# Reading an antibody interface on ribosomal protein bS16

Our target is bS16, a protein of the small ribosomal subunit, here from Spiroplasma. The site spans a helix, neighboring strands and loops, and mixes hydrophobic side chains with many charged ones.

Here is the target: MVKLRLKRAGKKRAAFYRIVASDARVKRDGEYIELVGTYNPINGEVQLKKDIALKWLQQGAQPTDTVRNLLSKEGVLTDLHNVKLENKKNAPKKDKPAKKAAPKKAVAPKKAAPKKEAEVKEEAAAE

And here is our starting antibody Fv: VH: QVQLVQSGAEVKKPGASVKVSCKASGYTDTYGETHWVRQAPGQGLEWMGYISTYFGSAKYNEKFKGKATMTSDTSASTAYMELSSLRSDDTAVYYCARTSGSDLNFYYWGQGTTVTVSS VL: DIVMTQSPSTLSASVGDRVTITCKASQSEIGEEAWYQQKPGKAPKLLISDADYRFSGVPSRFSGSGSGTEFTLTISSLQPDDFATYFCQQNRIESSTFGQGTKLEIK

Predicted structure:
Amino acid sequence: MVKLRLKRAGKKRAAFYRIVASDARVKRDGEYIELVGTYNPINGEVQLKKDIALKWLQQGAQPTDTVRNLLSKEGVLTDLHNVKLENKKNAPKKDKPAKKAAPKKAVAPKKAAPKKEAEVKEEAAAE
Amino acid sequence: QVQLVQSGAEVKKPGASVKVSCKASGYTDTYGETHWVRQAPGQGLEWMGYISTYFGSAKYNEKFKGKATMTSDTSASTAYMELSSLRSDDTAVYYCARTSGSDLNFYYWGQGTTVTVSS
Amino acid sequence: DIVMTQSPSTLSASVGDRVTITCKASQSEIGEEAWYQQKPGKAPKLLISDADYRFSGVPSRFSGSGSGTEFTLTISSLQPDDFATYFCQQNRIESSTFGQGTKLEIK
């Protein structure tokens, strides 16, 4: 299951956050799959990769309550609703079973390599 | 150990196209984003855009829309950048870069691919 | 668009000198700020992120500071290995801008 959640960042500015897609099985402060945005609670600024956020939600990624509120204020949940309406218009040509068509939860990508240990040791190798 | 390895140098004539590759190895969040940065001879660094390697979605610096096309092959852990309608002022070193996963800054860099456009 | 303006463009200094490179953003609403070192024929190397965080393996003589629109990179005692070109950068979520660079030359 993939979550859309806040991850603390910002070393000189208190309480800055990244909005990230992460596997629910990974620790809260662990590595994430993809950066989706940033949030500054001091001035309320949200920056989003709106297309990426929308695509994760379409795959059933579950936002935390705080992230859901941020996505709503930025119009992403409205965009999701409109895409679902558009998909219904374009879907009825087949006998696709009435599976719950909207995914409820995104699956973590299987191809994500484990990323531990080497992060800060790496220097530019052979140029 | 994370490494970004780019394709080799290219010499092209004006009007041609070129496709540069950037293969990631040891990188645990290979589904993140790959950034492309240009450096013309004797010049500074220019951010060109990025591609989300999981979804294949690109975002471009406006200056490079229409010039650059960024794609990815997630199964090969490889990002690509194609430059079309090459001109002599497209001569540059092209770098790919990725974050460490801890911040927004470019910790991992490819070795660079020199593209030379001359008649 | 956010412009990052570095000064000076070229700096001549001797081993042991203390040098400061300045980067000014065209607005205060920038993303994360960073400093890179680049040697001829090599890819840039990240030194400082978030204005003042020095990465492991970066010598302690490098320090960063600043906020708002003004940021500095300071090298407290130049070593021979430090003669290179330095770039500042700002990163917002869907845009990034580099400064034009500062070439640090041996006097």
């Amino acid at each position: 299951m993939v979550k859309l959640r806040l991850k603390r960042a910002g070393k000189k500015r208190a309480a800055f956050y990244r909005i990230v897609a992460s596997d629910a099985r990974v620790k809260r402060d662990g590595e994430y799959i993809e950066l989706v945005g940033t949030y500054n609670p001091i001035n309320g600024e949200v920056q989003l990769k709106k297309d990426i956020a929308l695509k994760w939600l379409q795959q059933g990624a579950q936002p935390t309550d705080t992230v859901r509120n941020l996505l709503s204020k930025e119009g992403v949940l409205t965009d999701l609703h409109n895409v679902k309406l558009e998909n219904k218009k374009n879907a009825p040509k087949k006998d696709k079973p009435a599976k719950k068509a909207a995914p409820k939860k995104a699956v973590a990508p299987k191809k994500a390599a484990p990323k531990k240990e080497a992060e800060v040791k790496e220097e530019a190798a052979a140029e | 150990q994370v490494q970004l390895v780019q394709s080799g140098a290219e010499v092209k004539k004006p009007g041609a196209s070129v496709k540069v590759s950037c293969k990631a190895s040891g990188y645990t969040d290979t589904y993140g984003e790959t950034h492309w940065v240009r450096q013309a001879p004797g010049q500074g660094l220019e951010w060109m855009g990025y591609i989300s390697t999981y979804f294949g979605s690109a975002k471009y610096n406006e200056k490079f829309k229409g010039k650059a096309t960024m794609t990815s092959d997630t199964s090969a852990s490889t990002a690509y950048m194609e430059l079309s309608s090459l001109r002599s002022d497209d001569t540059a070193v092209y770098y790919c870069a990725r974050t460490s996963g801890s911040d927004l800054n470019f910790y991992y860099w490819g070795q660079g691919t020199t593209v030379t456009v001359s008649s | 668009d956010i412009v990052m303006t570095q000064s000076p463009s070229t700096l001549s200094a001797s081993v042991g000198d203390r040098v400061t490179i300045t980067c000014k953003a065209s607005q205060s609403e920038i993303g994360e700020e960073a400093w890179y070192q680049q040697k001829p024929g090599k890819a840039p190397k990240l030194l400082i992120s978030d204005a003042d965080y020095r990465f492991s393996g970066v010598p302690s003589r490098f320090s960063g500071s600043g906020s708002g629109t003004e940021f500095t990179l300071t090298i407290s005692s130049l070593q021979p290995d430090d003669f290179a070109t330095y770039f500042c950068q700002q990163n917002r979520i869907e845009s990034s801008t580099f400064g034009q660079g500062t070439k640090l030359e041996i006097k």

We'll call its heavy chain HC and its light chain LC, numbering each sequentially. Every structure and effect you'll meet is computed, judged at a predicted interface rather than measured. Each mutant is built on the best design so far, the working design, and compared with it.

## 1. HC Y54R/LC E94L

HC Y54, in CDR-H2, rests against target W56 and P109. LC E94, in CDR-L3, lies against target K49, near the like-charged D51. Substituting arginine and leucine is predicted to weaken binding greatly. The model cannot place this mutant reliably. Losing the aromatic contact may matter, but we can't separate the mutations.

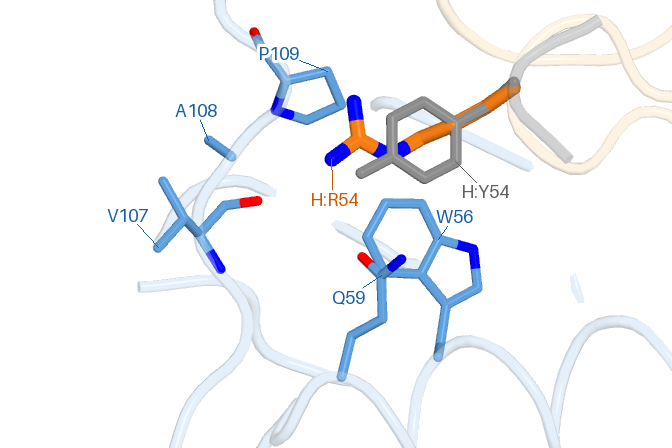
HC Y54R overlaid on the earlier pose near target W56 and P109, with the old side chain gray, the new orange and the target blue. Dashes in these pictures mark polar contacts in a single prediction; the text counts only contacts that most of the models share.

## 2. HC G32R/S52T

HC G32, in CDR-H1, grazes target I33 and E34, while HC S52, in CDR-H2, hydrogen-bonds to that same glutamate. This pair of mutations is expected to help a great deal, and we carry both forward.

The antibody shifts, and HC L104 loses its packing against target L35. The arginine only brushes target I33, while the threonine settles against target I52, perhaps through its extra methyl group. Either mutation could be responsible.

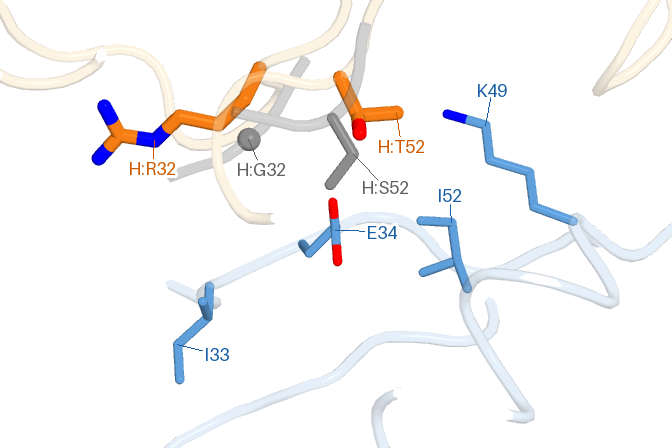
HC G32R/S52T with target I33, E34, K49 and I52.

## 3. HC S57Y/LC I93W

Now we enlarge two side chains. HC S57 skims the target helix. LC I93, in CDR-L3, nestles among target L35, G37, Q47, L48 and K49, its backbone hydrogen-bonded to Q47. By the model, the mutant is far less likely to bind. No dependable pose emerges, possibly because one or both rings lack room.

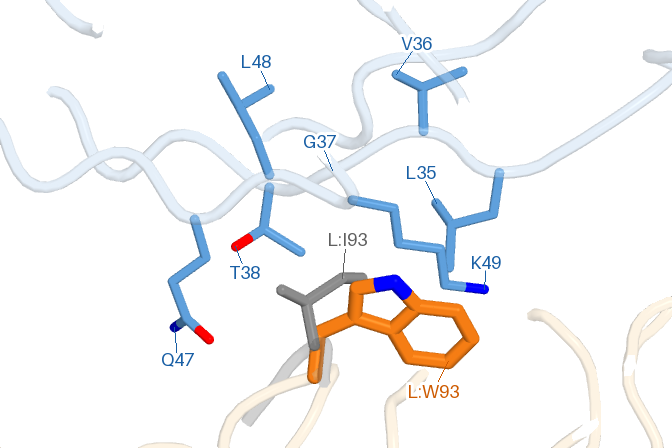
LC I93W overlaid on the earlier pose near target L35, G37, Q47 and K49.

## 4. LC R92T

Next door, LC R92 forms a salt bridge with target E45 and leans on Q47. Threonine is predicted to be deleterious. Short and uncharged, it scarcely reaches target Q47. The shifted antibody gains contacts through CDR-H1, but these apparently don't repay the lost bridge and packing.

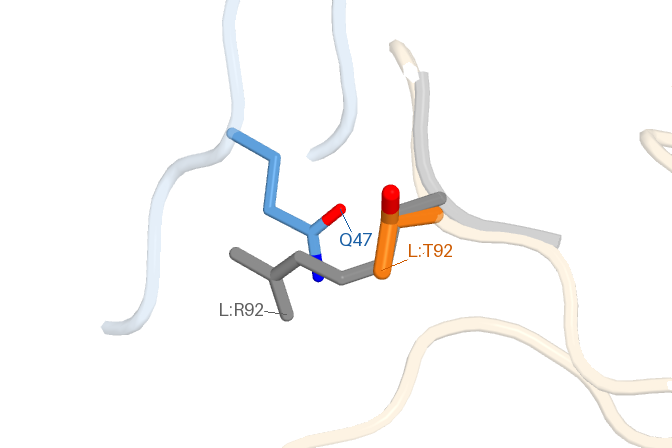
LC R92T beside target Q47.

## 5. HC F55Q/L104Q

HC F55, in CDR-H2, lies along the target helix against I52, K55, W56 and Q59. HC L104, in CDR-H3, lightly touches target R18, L35 and T38. Making both glutamine is expected to hurt badly. The pose becomes uncertain; plausibly, polar amides are poor substitutes for hydrophobic surface here.

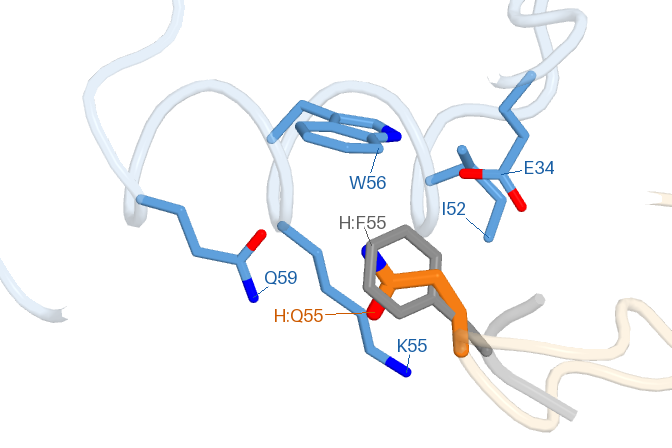
HC F55Q with target I52, K55, W56 and Q59.

## 6. HC S100R

HC S100, in CDR-H3, has no consistent contact with the target. What does arginine do? It is predicted to strengthen binding, and it joins the working design. The pose adjusts and the arginine meets A118 in the target's tail. Its length probably supplies reach that serine lacks.

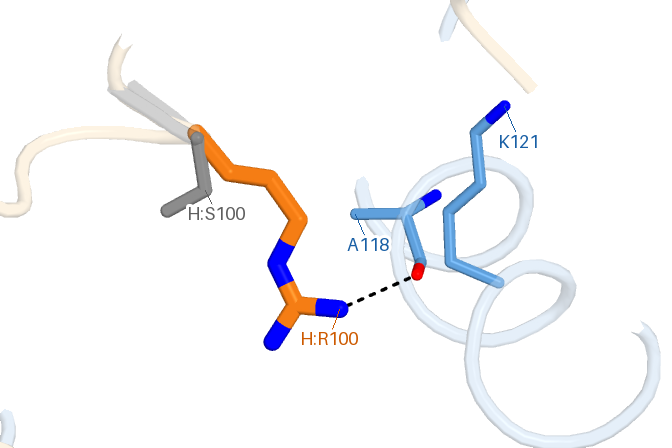
HC S100R with target A118 and K121.

## 7. HC T52S

HC T52 sits against target I52, and here it returns to serine. That is predicted to diminish binding. In a shifted pose, serine regains its hydrogen bond to target E34 but gives up the isoleucine contact. So threonine contributes in its own right, probably because packing is worth more here than that bond.

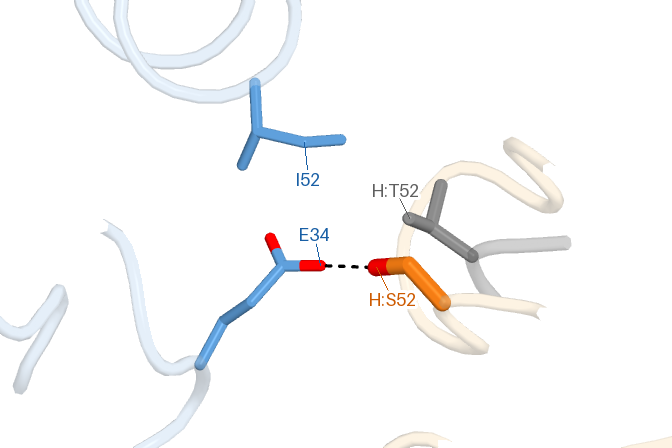
HC T52S with target E34 and I52.

## 8. HC R100L/LC I93F

HC R100 touches target A118, and LC I93 occupies its niche around target L35 and Q47. With leucine and phenylalanine, predicted binding is much weaker.

The leucine finds no lasting partner, and the ring lies on target L35 and T38, without the backbone bond to Q47. As the antibody moves, HC E33 also loses its salt bridge to target K49. The ring may be too bulky, though the lost arginine could matter too.

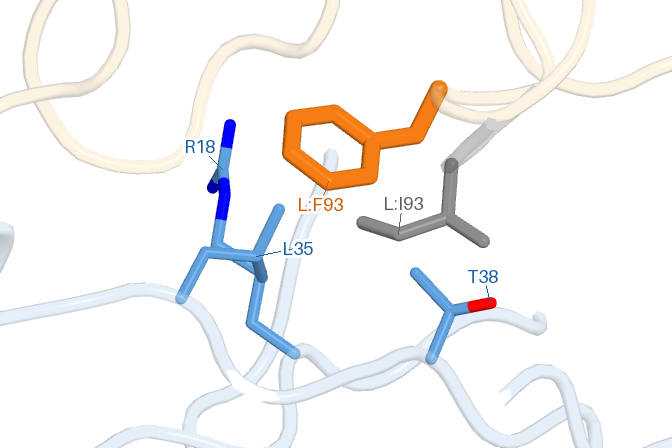
LC I93F with target R18, L35 and T38.

## 9. HC T30W/Y50Q

HC T30, in CDR-H1, contacts target Y32 and hydrogen-bonds to its backbone. HC Y50, in CDR-H2, flanks target K49. Together, these mutations are predicted to be strongly deleterious. The pose changes, leaving tryptophan without a regular contact and glutamine just grazing the lysine. Both losses probably count, despite a new bond from HC S57 to target D51.

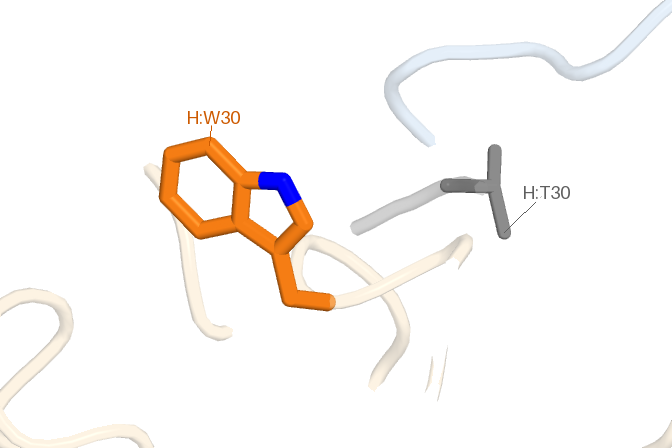
A close view of HC T30W.

## 10. HC D29Y/F55L

HC D29, in CDR-H1, brushes target Y32 and A113, while HC F55, you'll recall, covers the helix. Tyrosine and leucine make binding far less likely, by the model. With no trustworthy pose, we have no contacts to tell us why.

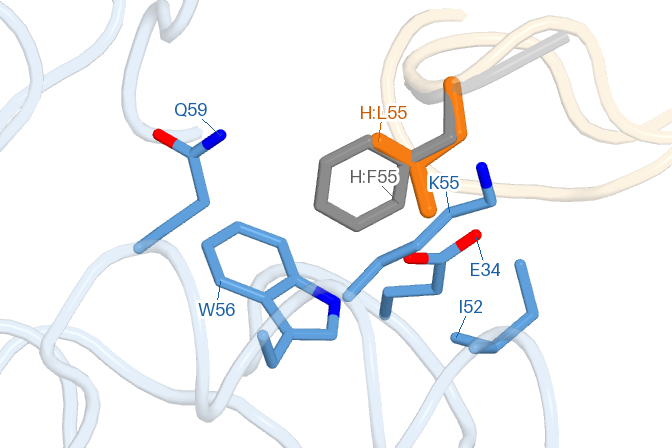
HC F55L overlaid on the earlier pose near target I52, K55, W56 and Q59.

## 11. HC F55L

Let's take the leucine alone, replacing the ring that touches target I52, K55, W56 and Q59. It is predicted to weaken binding sharply. The antibody repositions, and leucine ends up against target D51. Hydrophobicity alone seems insufficient: this helix appears to favor a broad aromatic face.

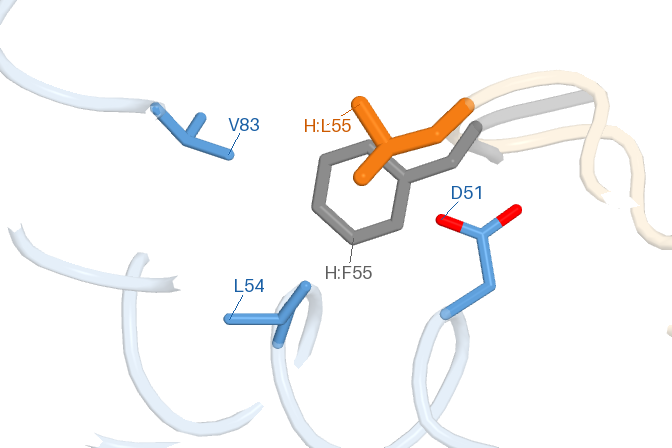
HC F55L with target D51, L54 and V83.

## 12. HC E33Q/Y107T

HC E33, in CDR-H1, pairs its charge with target K49. HC Y107, in CDR-H3, has no stable target contact. This mutant is expected to hurt binding severely. The pose shifts, and glutamine keeps only a hydrogen bond to the lysine. Lost charge is a natural explanation, but the tyrosine might also support its own loop.

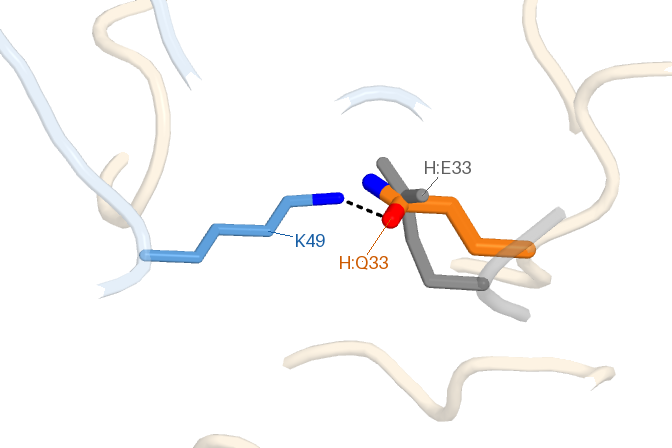
HC E33Q beside target K49.

## 13. HC T52H/Y107Q

We return to HC T52, against target I52, and HC Y107, still without a target partner. Histidine and glutamine are predicted to diminish binding greatly.

Histidine actually touches both target I52 and E34, hydrogen-bonding to the latter. But the antibody moves, parting HC Y50 from target K49 and HC Y54 from target W56. The larger residue may displace its neighbors, although we can't exclude an effect of HC Y107Q.

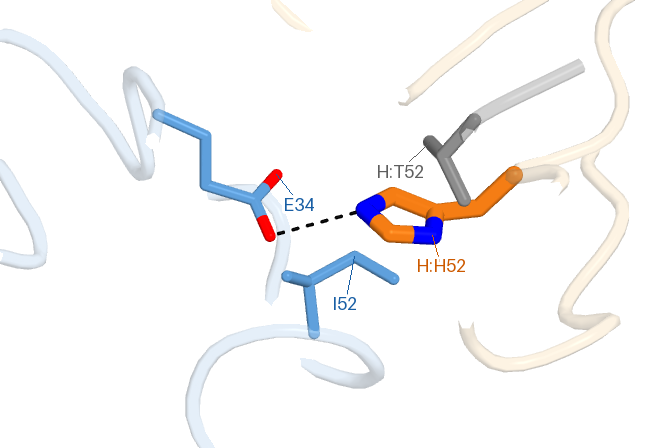
HC T52H with target E34 and I52.

## 14. HC D29F

Here only HC D29 changes, with its glancing contacts to target Y32 and A113. Phenylalanine is predicted to be highly deleterious. The ring finds no steady partner, and in the altered pose the backbone of HC G101 loses its bond to target Y32. Perhaps an aromatic here disturbs how CDR-H1 sits, which would also fit the tyrosine in mutant 10.

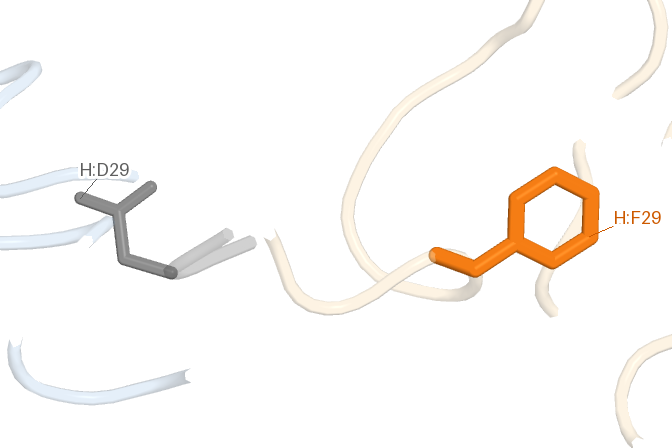
A close view of HC D29F.

## 15. HC L104Q

In the current working design, HC L104 presses against target R18 and T38. Glutamine is expected to hurt. It contacts target L35 instead, and the shift brings LC E29 near the like-charged target E45. Leucine probably better suits the nonpolar portions of those arginine and threonine side chains.

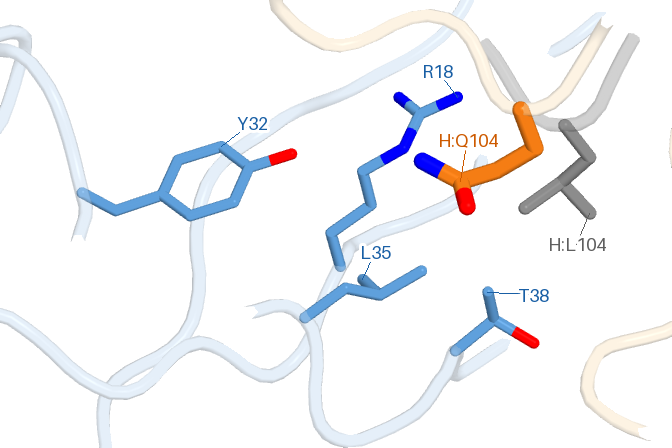
HC L104Q with target R18, Y32, L35 and T38.

## 16. HC D29N/S102T

HC D29 still skims target Y32 and A113, and HC S102, in CDR-H3, bonds through its backbone to target R18. These mutations are predicted to boost binding, and we keep both.

Asparagine lies against target E31, hydrogen-bonding through both side chain and backbone. Threonine retains the bond to target R18 and adds contact with K7. Removing a negative charge near glutamate and adding a methyl group both make chemical sense, but we can't divide the credit.

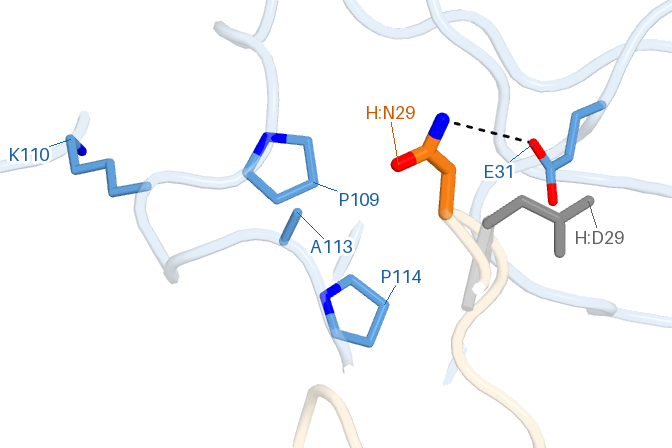
HC D29N with target E31, P109, A113 and P114.

## 17. HC T28N

HC T28, in CDR-H1, also hydrogen-bonds to target E31. Asparagine is predicted to be roughly neutral, so threonine stays. The new side chain merely brushes the glutamate, while HC D103 and LC S49 gain contacts with target K11. Those changes may offset each other.

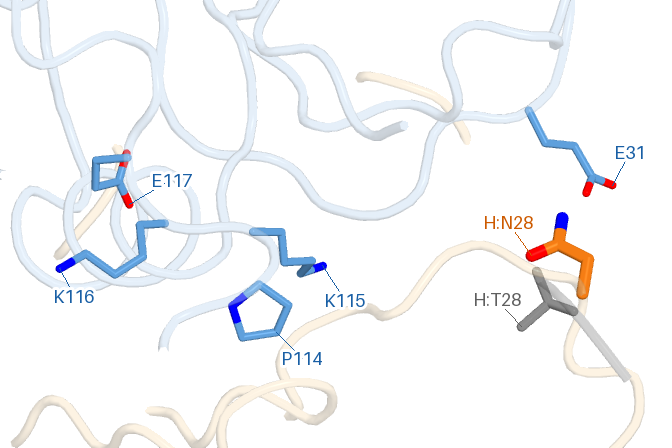
HC T28N with target E31 and P114 through E117.

## What this target wants

Our best design carries HC D29N/G32R/S52T/S100R/S102T and, by the model, is far more likely to bind than the start, with a confidently predicted interface.

Here is its sequence: VH: QVQLVQSGAEVKKPGASVKVSCKASGYTNTYRETHWVRQAPGQGLEWMGYITTYFGSAKYNEKFKGKATMTSDTSASTAYMELSSLRSDDTAVYYCARTRGTDLNFYYWGQGTTVTVSS VL: DIVMTQSPSTLSASVGDRVTITCKASQSEIGEEAWYQQKPGKAPKLLISDADYRFSGVPSRFSGSGSGTEFTLTISSLQPDDFATYFCQQNRIESSTFGQGTKLEIK

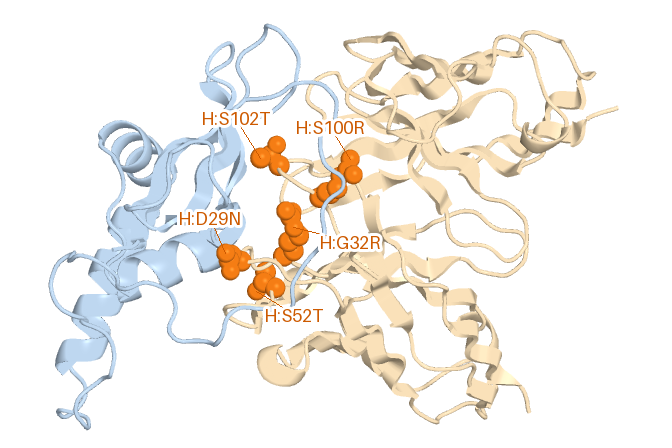
The final complex, with the target pale blue, the antibody pale orange and side chains that differ from the start as orange spheres.

So what do the predictions favor? On the target helix, they favor an aromatic ring at HC 55 and a compact threonine at HC 52, probably supported by HC Y50 and Y54. On the strands, they favor aliphatic side chains: HC L104 and, judging from paired mutations, LC I93.

Around that packing, they favor complementary charges. LC R92 meets target E45, and HC E33 meets target K49. HC D103 and LC E32, D50 and D52, though never varied, face the target's basic K11, K12 and R18. A long arginine at HC 100 reaches the target's tail, at E123 in the final design. Small, neutral polar residues appear to suit HC 28 to 30, beside target E31, and HC 102, beside target K7 and R18.

The predictions disfavor an aromatic at HC 29, leucine at HC 55, glutamine at HC 104 and giving up salt bridges. Less certainly, they discourage bulky rings at HC 30, HC 52 and LC 93. And whenever a mutation gains a contact, check what the rest of the interface gives up.